Designing a minibinder against a Sphingomonas DUF3617 protein

The surface this binder covers is a broad stretch of β-strands, rich in methionine, leucine and isoleucine and bordered by helices and loops. It belongs to a DUF3617 domain-containing protein from an unclassified Sphingomonas. The binder has 71 residues, arranged as two helices joined by a loop.

Target sequence: MNRIALAPIALAFALAACNQGPSVSLTNASPEEVAKAVDKAGANQKMKPGQWELKLEVIEIEGPGITPDMQAAMKAQGSRTDSKCVTKEDVDKPMSEILAGAPSSQCKFSKYSIQGGKVESEMSCPGPGGAMTIKSDATYTDESITAVAETNMTMPTGKAHSKMRISGKRTGECTTPAAPAKK

Starting binder: MSEEERELIEEAKEIFAFLKMPFKFVIEFVAASLGFGPDLEEIMRQFEEFFRRMFREFEERMKREREREKR

Every structure and every change in binding described here is computed, not measured. Each variant is built on the best design so far, the incumbent, and compared with it. Mutations always name binder residues.

What happens with M21→I, which puts a branched side chain in the first helix?

Result: predicted affinity is about unchanged. Methionine touches target M132, while isoleucine finds no steady partner, so that contact seems dispensable. The starting design remains the incumbent.

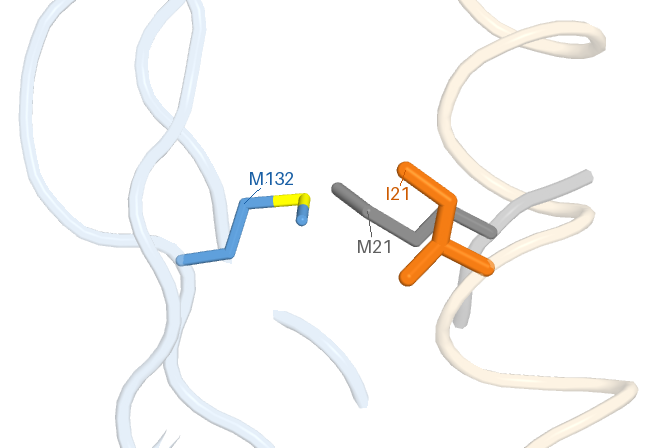
M21→I beside target M132, with the old side chain gray, the new one orange and the target blue. Only one of the repeated predictions is pictured each time, with dashes for its possible hydrogen bonds; the discussion ignores those that don't recur across predictions.

What about shortening a side chain on each helix, with E11→A and I43→V?

Result: the prediction is roughly level, and neither mutation is kept. Alanine still meets target P64 and T157. Valine holds target L56 and D82 but lets go of L54, K55, R80 and T81, apparently at little cost.

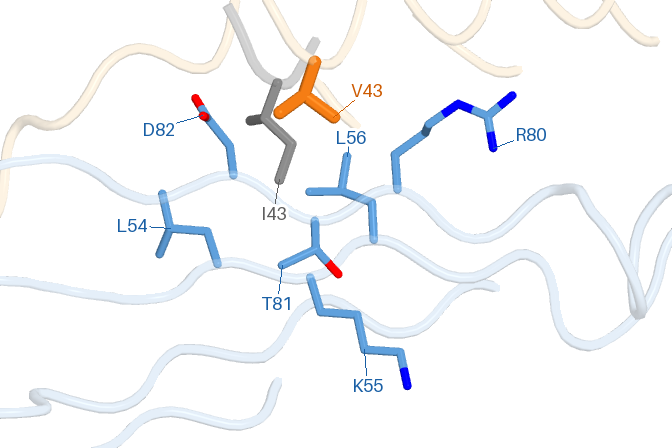
I43→V among target L54, L56, R80 and D82.

How does the binder fare with G35→A in the loop, plus Q46→R and F51→H in the second helix?

Result: it comes out far behind in the prediction, with no reliable placement on the target. Binder G35 lay at the fringe of target N44, D90 and V91, Q46 against target R80, and F51 against target V58 and M74. A strained loop, repulsion between arginines or poorer hydrophobic contact could each be responsible.

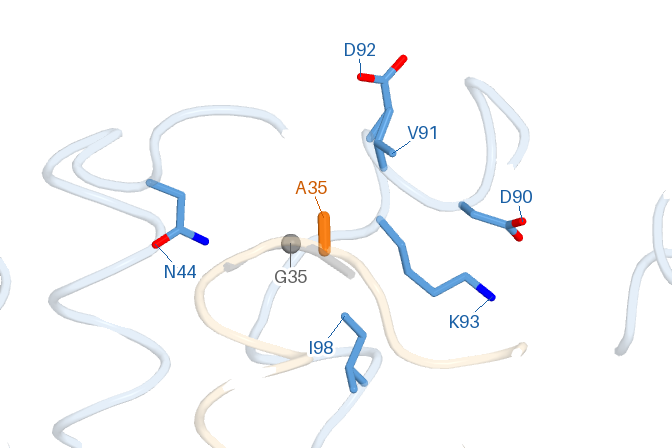
G35→A near target N44, D90, V91 and I98.

And F51→Q alone?

Result: predicted binding hardly moves, and the incumbent stays. Glutamine only grazes target M74 and loses V58. The ring appears optional, so its removal alone probably does not explain the previous drop.

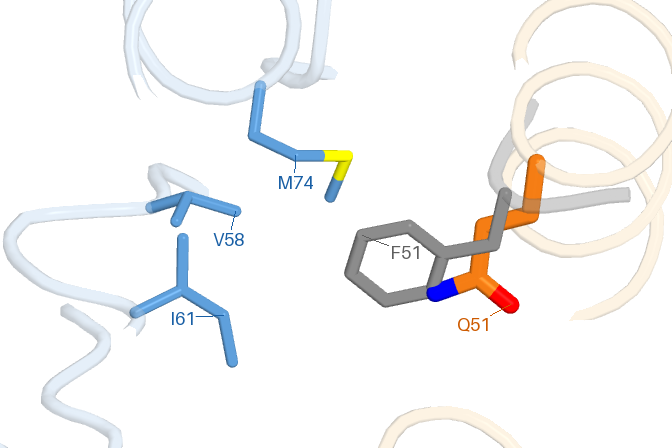
F51→Q with target V58, I61 and M74.

What if I43→V is paired with F47→Q, one helical turn along?

Result: the variant roughly ties in the prediction and is set aside. Valine again keeps target L56 and D82. Where phenylalanine rested on target L56, V58, G78 and R80, glutamine makes only glancing contact, suggesting that this stretch tolerates looser packing.

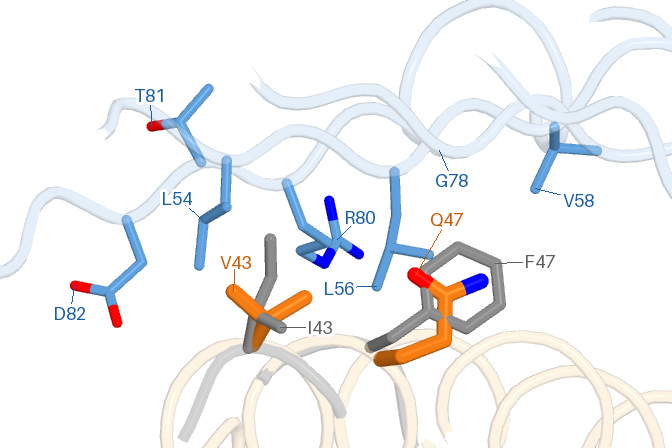
I43→V and F47→Q with target L56, V58, R80 and D82.

Suppose M54→W adds bulk late in the second helix while F58→L removes some?

Result: predicted affinity decreases, and the complex cannot be modelled with confidence. Methionine had touched target A73, and phenylalanine target T67 and M70. Tryptophan may be too large here, but the two effects are not separated.

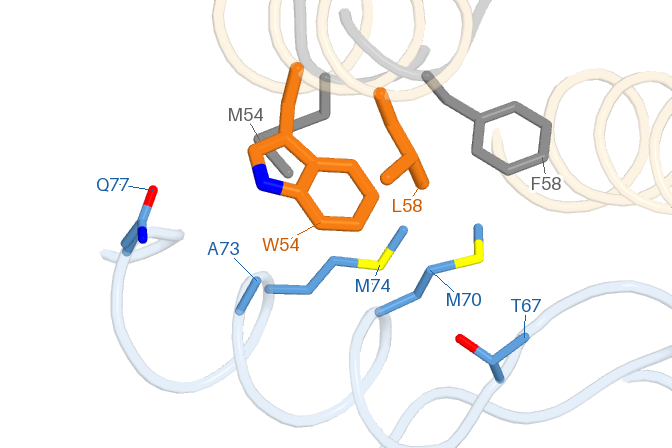
M54→W and F58→L near target T67, M70 and A73.

What follows from F18→A, F36→Q and Q46→G, spread across both helices and the loop?

Result: there is no real change in predicted affinity, and none is retained. Alanine keeps target M153 and trades P128 for M155. Binder Q36 withdraws from target M47, W52 and L54, while the G46 backbone hydrogen-bonds to target R80. New contacts from binder F16 to target I61 and I66 may offset the losses.

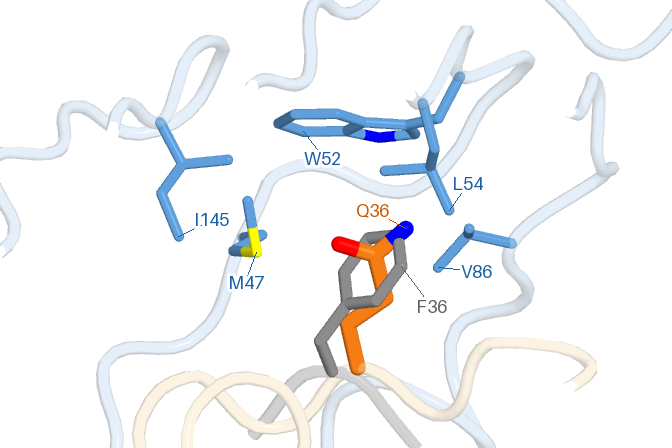
F36→Q with target M47, W52, L54 and V86.

What do E28→M and R61→M, each replacing a charge with methionine, do?

Result: this variant is predicted to bind more weakly. Binder M28 settles against target A102, and M61 against target D69 and M70, but the salt bridge from binder R61 to target D69 is gone. That loss is a plausible cause, though neither mutation is tested alone.

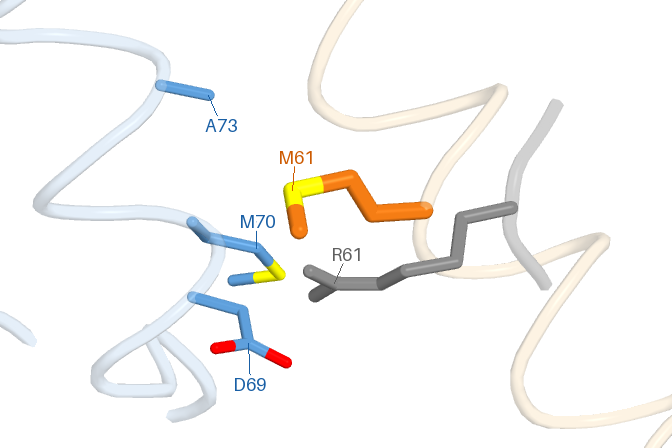
R61→M near target D69, M70 and A73, with the old binder overlaid on the new pose.

How about L19→E in the first helix, with G35→V and L40→W in the loop?

Result: predicted affinity decreases sharply, and no trustworthy bound arrangement emerges. Binder L19 had lain against target I61 and S162, and L40 had skimmed target L54 and K84. A buried charge or a crowded loop might be to blame. This variant and the earlier steep fall both replace binder G35, which implicates the glycine without proving its role.

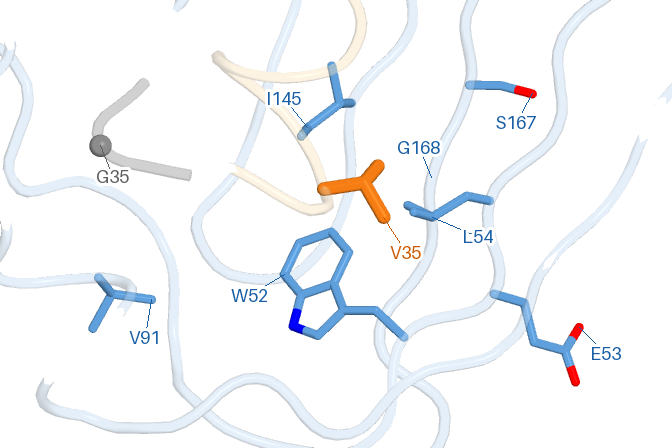
G35→V overlaid on the earlier design's pose, near target W52, L54, V91 and I145.

What comes of the hydrophobic exchanges F29→L, L34→M and F58→V?

Result: modelled binding is much the same, leaving the starting design in place. Leucine retains only target F109, methionine preserves the contacts with target M47, Y140 and I145, and valine keeps target M70. Tolerance of a smaller residue at binder position 58 hints that M54→W was the more disruptive half of that earlier pair.

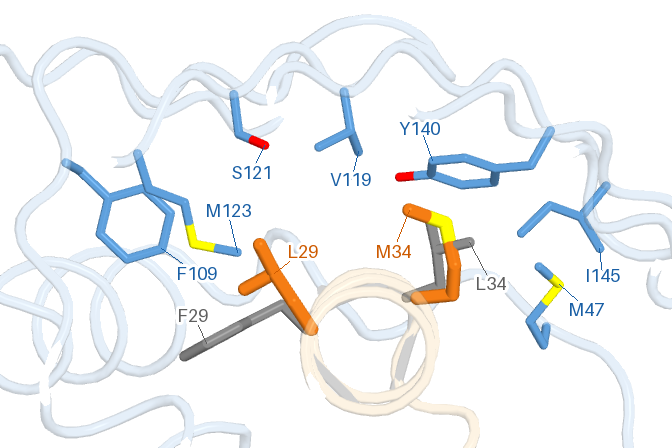
L34→M and F29→L with target M47, F109, Y140 and I145.

Where does I15→K, in the first helix, leave the design?

Result: it falls behind in the prediction. Isoleucine nestles among target G63, P64, I66, M155 and A160, whereas lysine merely brushes P64 and G65. This largely nonpolar patch probably offers a charge little compensation for leaving water.

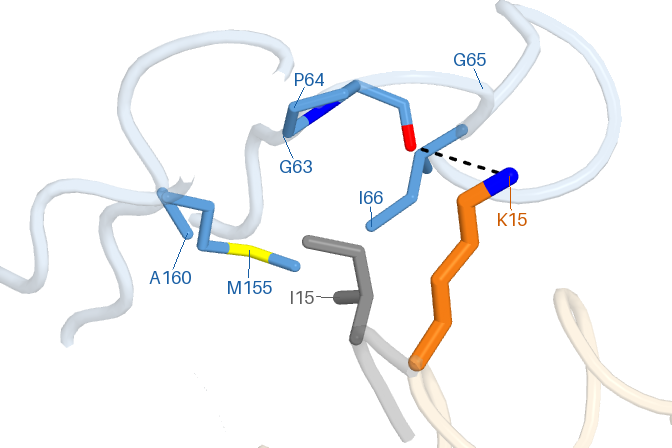
I15→K among target P64, I66, M155 and A160.

What does Q46→F do in the second helix?

Result: predicted affinity increases, and this variant becomes the incumbent. Glutamine touched target R80, and phenylalanine extends the contact to S79. An aromatic face can lie favorably along an arginine, which may explain a gain not seen in the variants carrying arginine or glycine here.

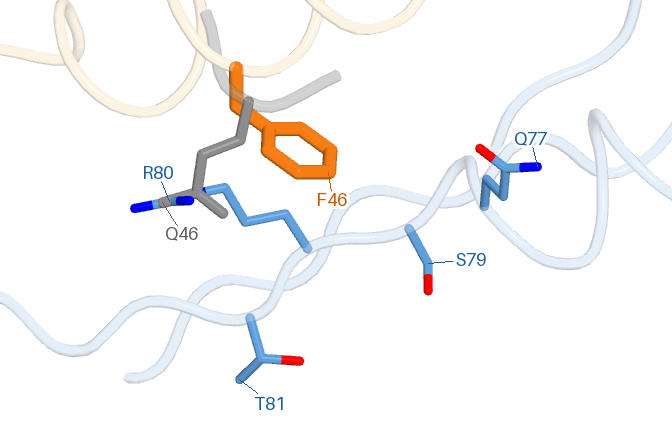
Q46→F beside target Q77, S79 and R80.

With binder F46 in place, what is the effect of E11→D and E14→R in the first helix?

Result: the pair comes out ahead in the prediction, and both are carried forward. Glutamate simply touched target T157; the shorter aspartate hydrogen-bonds to its backbone and side chain and also meets M155 and P156. Arginine lies along target P128 and M155, which its predecessor scarcely reached. Either mutation, or both, could supply the gain.

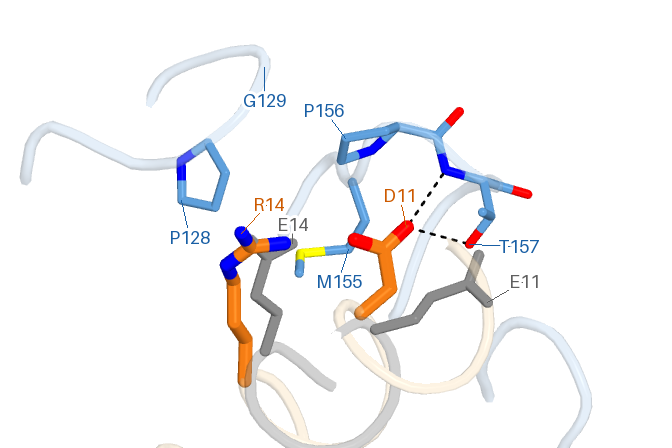
E11→D and E14→R with target P128, M155, P156 and T157.

What happens in the middle of that helix with P22→S and V26→A?

Result: the variant is predicted to bind more tightly and takes over as incumbent. Proline contacted target T151 and M164; serine keeps T151 and adds a hydrogen bond to target S162. Alanine gives up valine's packing against target A147 and I166. The new bond, or a more regular helix without proline, may outweigh that loss, although the credit cannot be divided.

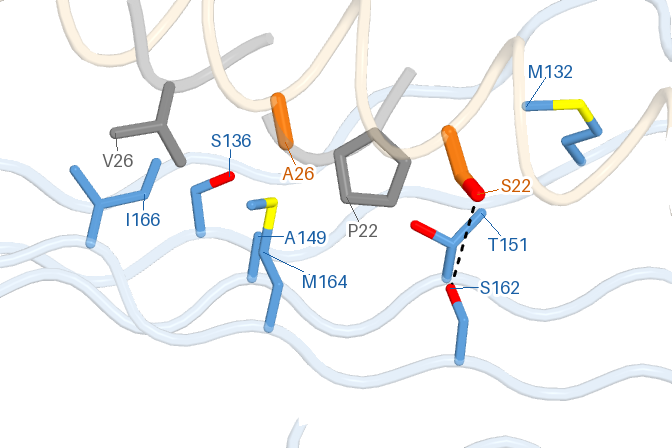
P22→S and V26→A with target T151, S162, M164 and I166.

And F23→M in the first helix, together with M44→R and E59→V in the second?

Result: predicted affinity increases, and all three are kept. Binder M23 retains target M164 but loses V58, while positions 44 and 59 have no steady target partner before or after. These direct contacts do not explain the gain. A shift in fit may contribute, since binder F25 picks up target M123 and M132.

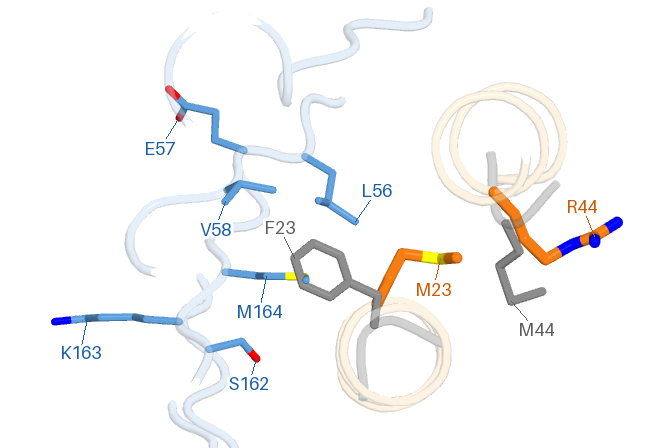
F23→M and M44→R, shown with target L56, V58 and M164.

This variant is the best overall, far ahead of the start in the prediction and with a confidently modelled interface. It carries E11→D, E14→R, P22→S, F23→M, V26→A, M44→R, Q46→F and E59→V.

Final binder: MSEEERELIEDAKRIFAFLKMSMKFAIEFVAASLGFGPDLEEIRRFFEEFFRRMFREFVERMKREREREKR

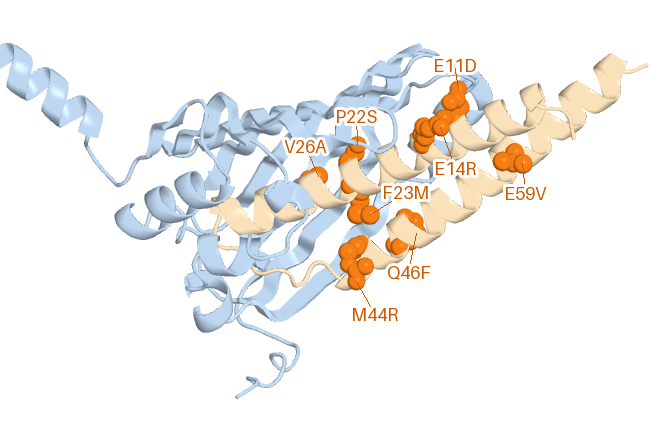
The final complex, with the target pale blue, the binder pale orange and the mutated side chains as orange spheres.

So what does this target want? The predictions favor a broad hydrophobic interface with well-placed hydrogen bonds. A nonpolar residue suits binder position 15, against target P64 and M155, and an aromatic ring suits position 46, against target S79 and R80; single mutations support both. Binder F18, F25 and F29 pack extensively in the final model, though smaller residues at 18 and 29 are tolerated in the starting design.

From combined mutations, the predictions also favor short hydrogen-bonding residues at binder positions 11 and 22, facing target T157 and S162, along with arginine at 14 and alanine at 26. They argue against lysine at binder position 15 and, less certainly, against replacing G35, placing a charge at 19, adding tryptophan at 40 or 54, or exchanging the charges at 28 and 61 for methionine.